# Side-chain choices in a nanobody against a thioredoxin family protein

The target was a thioredoxin family protein from an Acidobacteriota bacterium.

Target sequence: MKVELYYFADCPSWQRARENLEHALQLEQISAHVEAILVTDSADVQLKRFIGSPTIRINGVDIEGAVAETQGYAYGCRVYADGTRTAGWPSVNQVRRALQRECRN

Starting nanobody, numbered sequentially along its chain: QVQLQESGGGLVQAGGSLRLSCAASERTDSFLLIGWYRQAPGKEREFVATIFSNGFTYYADSVKGRFTISRDNAKNTVYLQMNSLKPEDTAVYYCAAIGPDGRDDFDYWGQGTQVTVSS

This is the structural model for those sequences.
């Protein structure tokens, strides 16, 4: 299982996302290395198909699903919604659901 | 203890403009996120806009291009400029924030200000 965390250096949320991602991996009993990938500029945004910081991809698929990329590529912050919850990083349960989907394949 | 107080709500005709203010008891750039939610009667509370500690902004699709969030750190205040208002924008608007130690939910909420857009 390939686990990637994309971010930009000045993002206030990426460490929270990393903590939740590592916690979700532990709860799902998945042994995977989290590759942290720095997005450096607008050209790099296009190259990495970056839709905002932080972005988590599991086997190349965004944790909000394949349709997440229809939001467009941007060098900026991203908001995650889980029911009525919104934050600048995904909840542990959002990440867990994405991990569970990829384990079913 | 962080306190948030909204002001600037009122009645406005469709197509009009209104500016909301959220006065915080601490510097507005010390919050990871501070921004706005709204709730219409009988509906779930929905996200409107937020500003991050680094100054980046994010908007719900339903308000992009019409609403602008900004802050004045010297006054500890966040603003929501609402233009091209529609009747569906009618709601109680809440200021909400996640502090530097915050986790998955907004830690602080204001009491809300009513915005009513008449046709």
């Amino acid at each position: 299982m390939k686990v990637e965390l994309y971010y930009f250096a000045d993002c206030p949320s990426w460490q929270r996302a990393r903590e939740n991602l590592e916690h979700a991996l532990q709860l799902e009993q998945i042994s995977a290395h989290v590759e942290a990938i720095l997005v450096t500029d607008s050209a790099d945004v296009q190259l990495k198909r970056f839709i905002g910081s932080p972005t988590i991809r599991i086997n190349g698929v965004d944790i909000e699903g394949a349709v997440a990329e229809t939001q467009g590529y941007a060098y900026g912050c991203r908001v995650y919604a889980d029911g009525t919850r919104t934050a600048g990083w995904p909840s542990v349960n959002q990440v867990r659901r994405a991990l569970q989907r990829e384990c079913r394949n | 203890q962080v306190q948030l107080q909204e002001s600037g709500g009122g009645l406005v005709q469709a197509g009009g403009s209104l500016r909301l203010s959220c006065a915080a008891s601490e510097r507005t750039d010390s919050f990871l996120l501070i921004g706005w939610y709204r709730q219409a009667p009988g509906k779930e509370r929905e996200f409107v806009a937020t500003i991050f500690s680094n100054g980046f902004t994010y908007y719900a699709d339903s308000v992009k291009g019409r609403f602008t969030i900004s802050r004045d750190n010297a006054k500890n205040t966040v603003y929501l400029q609402m233009n091209s208002l529609k009747p569906e924008d009618t709601a109680v608007y809440y200021c909400a924030a996640i502090g530097p130690d915050g986790r998955d939910d907004f830690d602080y909420w204001g009491q809300g200000t009513q915005v009513t857009v008449s046709s």

However plausible, the structures and binding effects described here were predicted, not measured.

## CDR2 and its neighboring loops

The first mutant combined L33T, N54F and Y58E, and was predicted to bind far more weakly than the start, which remained the working design. Originally, L33 lay against target A87 and G88, N54 hydrogen-bonded to the backbone of target D10, and Y58 rested on target R78 and V79. The mutant could not be placed reliably. Lost packing and a lost hydrogen bond were both possible causes.

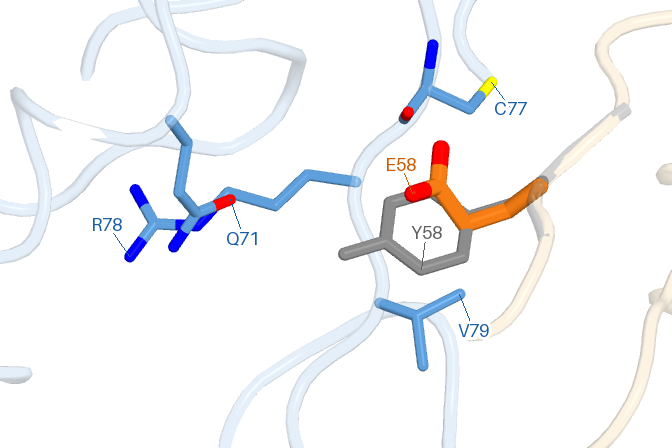
Y58E overlaid on the earlier pose, with the old side chain gray, the new one orange, and target Q71, C77, R78 and V79 blue. These views use one predicted model apiece and draw its polar contacts as dashes; a bond that most other predictions lack is treated as absent in the text.

Together, N54D, D101W and R103M were computed to be highly unfavorable. N54D put a charge beside target D10, R103M removed the partner in a salt bridge with target E19, and D101W enlarged a residue that had only grazed target R16. No dependable complex emerged, and the three effects could not be separated.

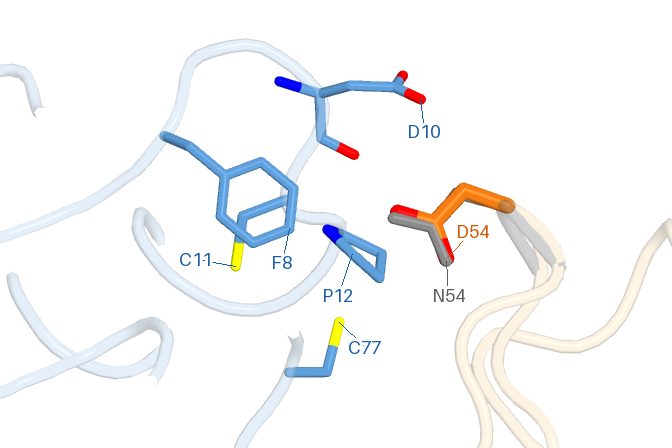
N54D overlaid on the earlier pose, near target F8, D10, C11, P12 and C77.

F52L alone greatly underperformed in silico. The binder's F52 ring had nestled among target P12, C77, V79 and G88, whereas the mutant had no well-defined binding mode. Leucine is also hydrophobic, but probably covered too little of this patch.

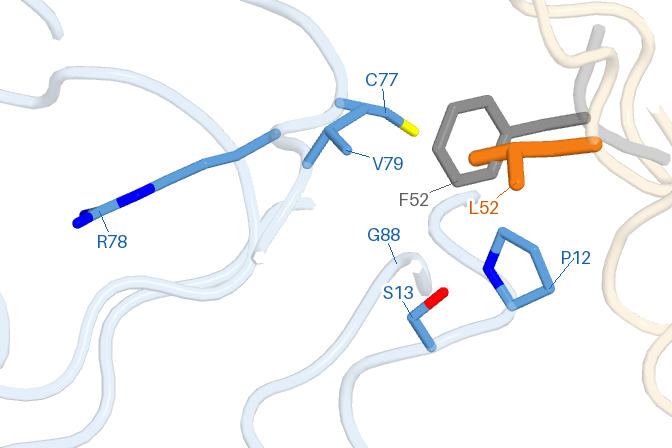
F52L among target residues including P12, C77, V79 and G88.

Y58L was predicted to be very harmful. Tyrosine had lain against target R78 and V79, and its replacement left the nanobody's placement uncertain. A short, branched side chain may have lacked the reach and flat face of the ring.

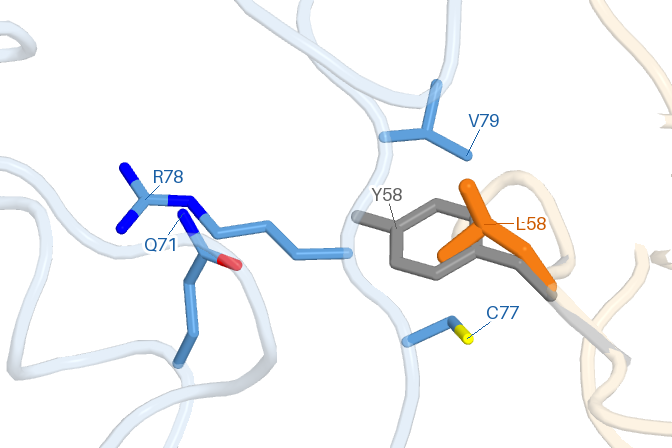
Y58L overlaid on the earlier pose, beside target Q71, C77, R78 and V79.

With F52M, the nanobody was predicted to bind much more weakly. No trustworthy arrangement replaced the ring's contacts around target P12 and V79. Flexible methionine had fared like leucine, suggesting that this patch needed shape as well as hydrophobicity.

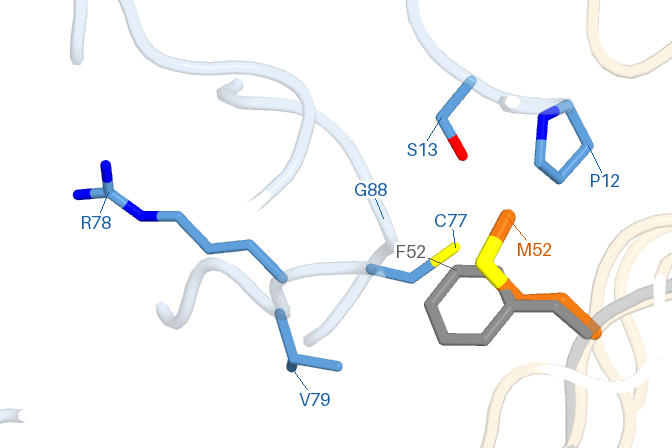
F52M overlaid on the earlier pose, near target P12, C77, V79 and G88.

F56L was computed to be strongly unfavorable. F56 had touched target F8 and the loop formed by Y75, G76 and C77, but the new contacts could not be established. Glycine leaves its backbone accessible, so a flat ring plausibly suited this surface better than leucine.

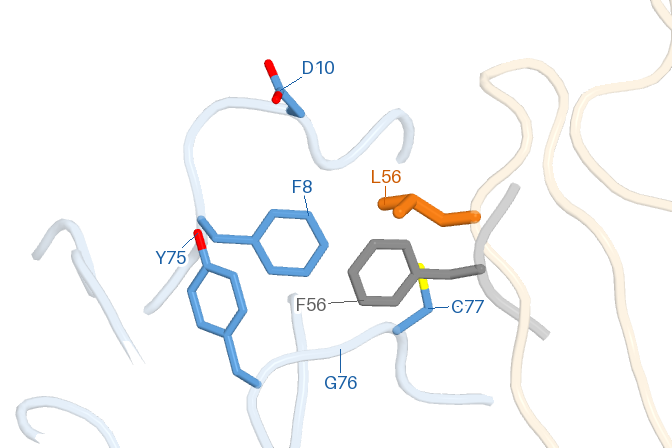
F56L beside target F8, D10, Y75, G76 and C77.

## CDR3 and the surface around target R85 to W89

The mutant carrying Y58F, D104T and D105P underperformed by a wide margin in silico. D104 had formed a salt bridge with target R85 and a hydrogen bond with target N20, while D105 only brushed R85. The mutations removed both charges, constrained the loop with proline and deleted the Y58 hydroxyl. No reliable complex was obtained, and any of them could have contributed.

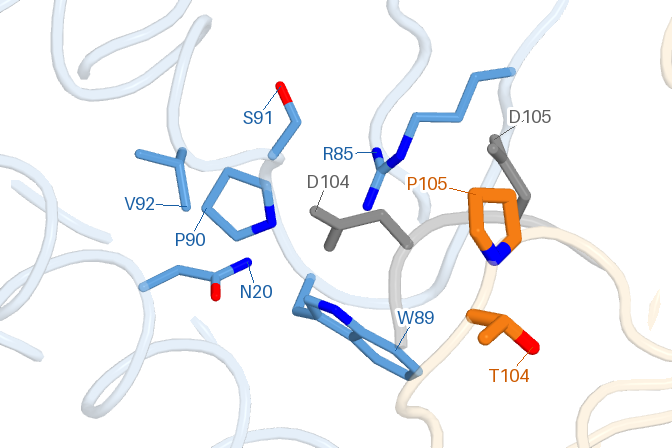
D104T and D105P overlaid on the earlier pose, near target N20, R85, W89 and S91.

I98R was predicted to be severely harmful. Isoleucine had sat against target A87 and W89, and the mutant found no convincing fit. Arginine probably brought too much length, and a charge costly to bury, to this nonpolar spot.

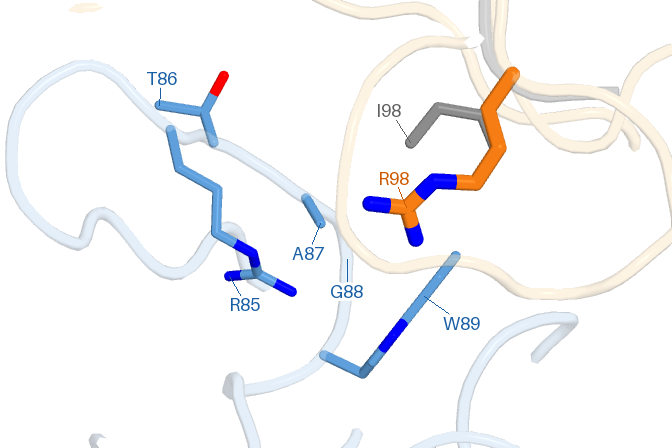
I98R overlaid on the earlier pose, beside target R85 through W89.

Combining F52I, N54Y and D104Y gave a mutant predicted to bind far more weakly. It gave up the ring against target P12, the amide beside target D10 and the charge paired with target R85. Its own contacts were unresolved. The earlier F52 mutants made that position a suspect, without clearing the others.

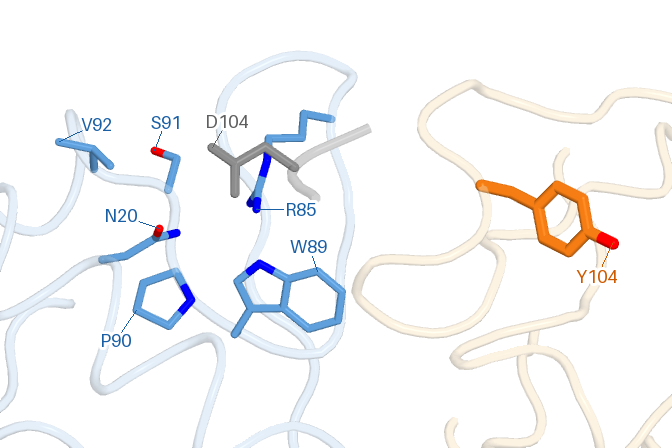
D104Y overlaid on the earlier pose, near target N20, R85, W89 and S91.

## CDR1 beside target R16

L32I outperformed the start in silico and became the working design. Both side chains touched target R16 and W89, while binder Y37 lost its packing against target T86. Branching nearer the backbone may have improved the fit, but the contacts did not explain the gain.

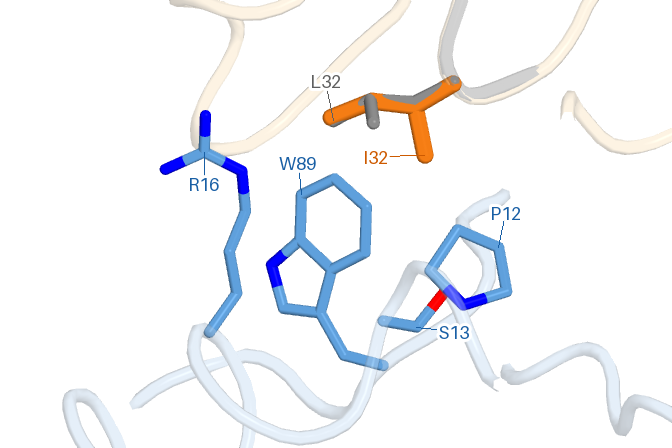
L32I beside target P12, S13, R16 and W89.

## Position 56 and the polar stretch of CDR3

On this new background, F56L was computed to be highly unfavorable. The ring's contacts with target F8 and Y75 through C77 again gave way to an uncertain placement. The apparent need for a ring thus held with either residue at binder position 32.

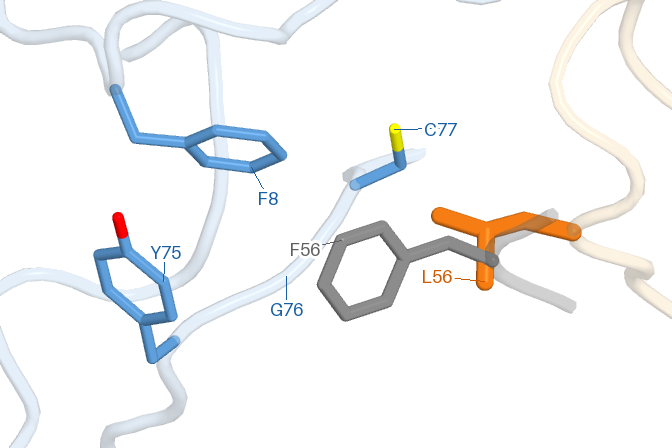
F56L beside target F8, Y75, G76 and C77.

F56I underperformed heavily in silico. It removed the same ring from the surface around target G76, and no credible complex resulted. Moving the aliphatic branch point apparently did not make up for the missing flat face.

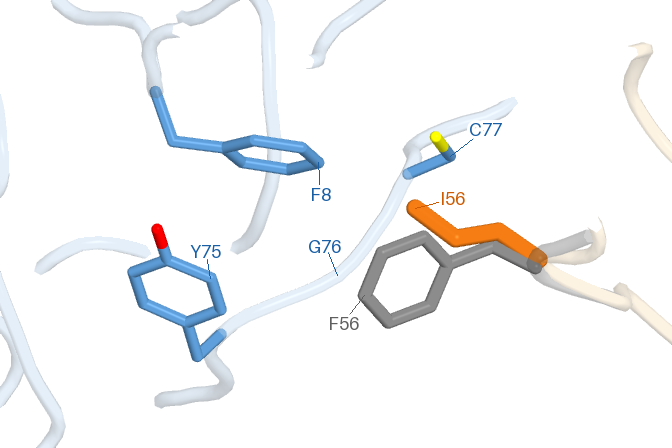
F56I overlaid on the earlier pose, beside target F8, Y75, G76 and C77.

The D105R mutant was predicted to bind more weakly and was set aside. Aspartate had scarcely reached target R85, and arginine made no persistent contact. Elsewhere, binder L33 lost its contact with target A87, and binder R103 no longer lay close to target R16. Reversing the charge near R85 may have shifted the loop.

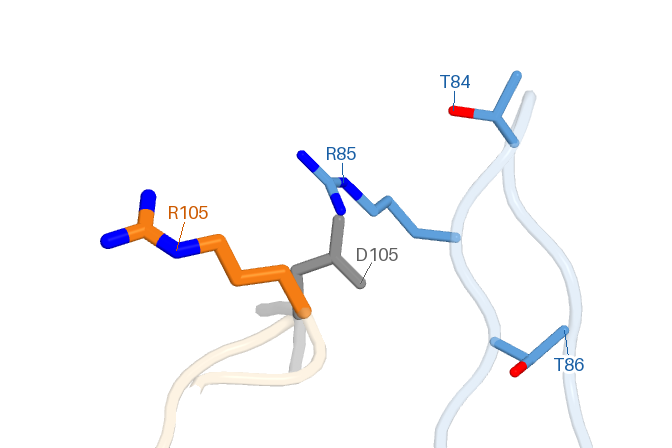
D105R near target T84, R85 and T86.

L33M, F56Y and R103K were jointly predicted to be helpful, and all entered the working design. M33 kept the contact with target A87. Y56 retained a ring against target F8, G76 and C77, although contact with Y75 lapsed. K103 preserved a backbone hydrogen bond to target W89, losing both the salt bridge with target E19 and the close approach to positively charged R16. Reduced repulsion may have helped, but no mutation could be credited alone.

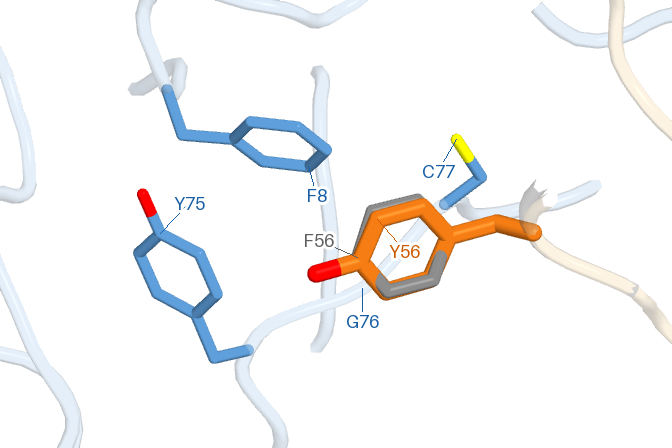
F56Y beside target F8, Y75, G76 and C77.

With G102S added, the nanobody was predicted to bind more tightly, and the mutation was carried forward. Serine kept glycine's backbone hydrogen bond to target R16. Binder Y37 gained a hydrogen bond to the backbone of target T86, and the backbone bond of K103 switched from target W89 to R16. Being less flexible than glycine, serine may have acted by steadying the loop.

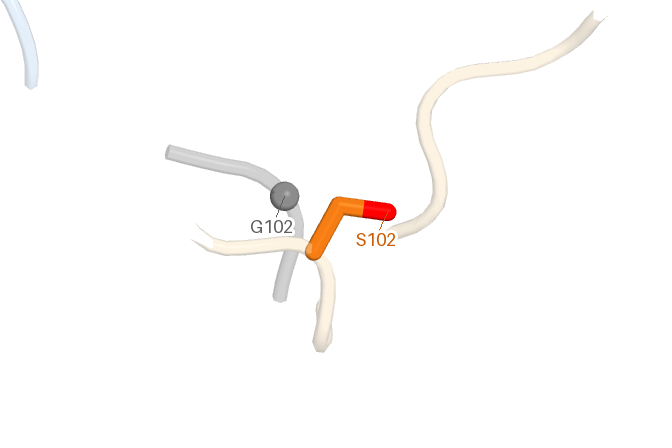
G102S, with no target residue near enough to be drawn.

## Position 32 near target P12 and R16

I32A was computed to be strongly unfavorable and was not kept. In the working design, I32 now lay against target P12 and R16. Alanine touched only target W89, and binder K103 lost its backbone hydrogen bond to R16. A methyl group was probably too small to support this part of the interface.

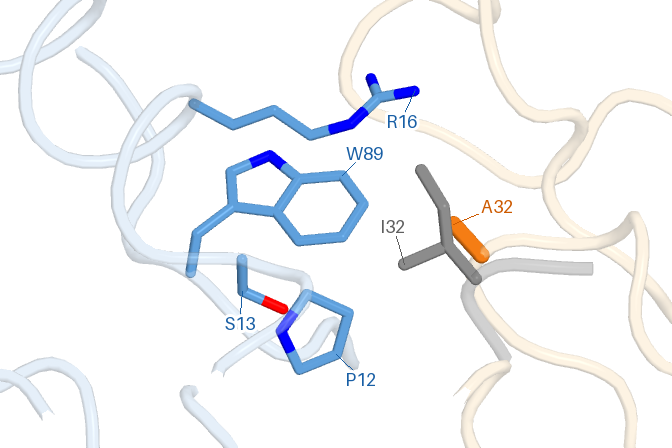
I32A beside target P12, S13, R16 and W89.

## The whole interface

The best design carried L32I, L33M, F56Y, G102S and R103K. It far outperformed the start in silico, and its interface was modelled with confidence.

Final sequence: QVQLQESGGGLVQAGGSLRLSCAASERTDSFIMIGWYRQAPGKEREFVATIFSNGYTYYADSVKGRFTISRDNAKNTVYLQMNSLKPEDTAVYYCAAIGPDSKDDFDYWGQGTQVTVSS

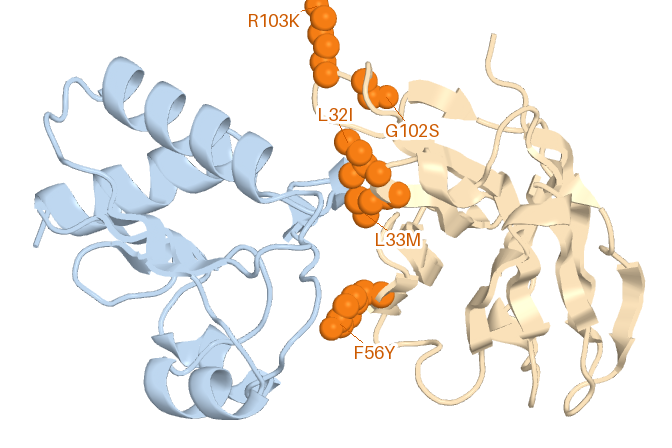
The final complex, with the target pale blue, the binder pale orange and side chains that differ from the start as orange spheres.

The predictions favored aromatic side chains in CDR2: F52 against target P12, C77, V79 and G88, Y58 against V79, and a ring at position 56 over F8 and G76. In the final model, Y56 also hydrogen-bonded to the backbone of target Y75. Isoleucine suited binder position 32, beside target P12 and R16, and position 98, against A87 and W89. Serine was preferred to glycine at position 102.

N54 supplied a hydrogen bond to target D10, and D104 a salt bridge to target R85, but these positions, like 33 and 103, were changed only in combinations, so their needs were less certain. The predictions argued most directly against aliphatic replacements for the CDR2 rings, alanine at position 32, and arginine at position 98 or 105.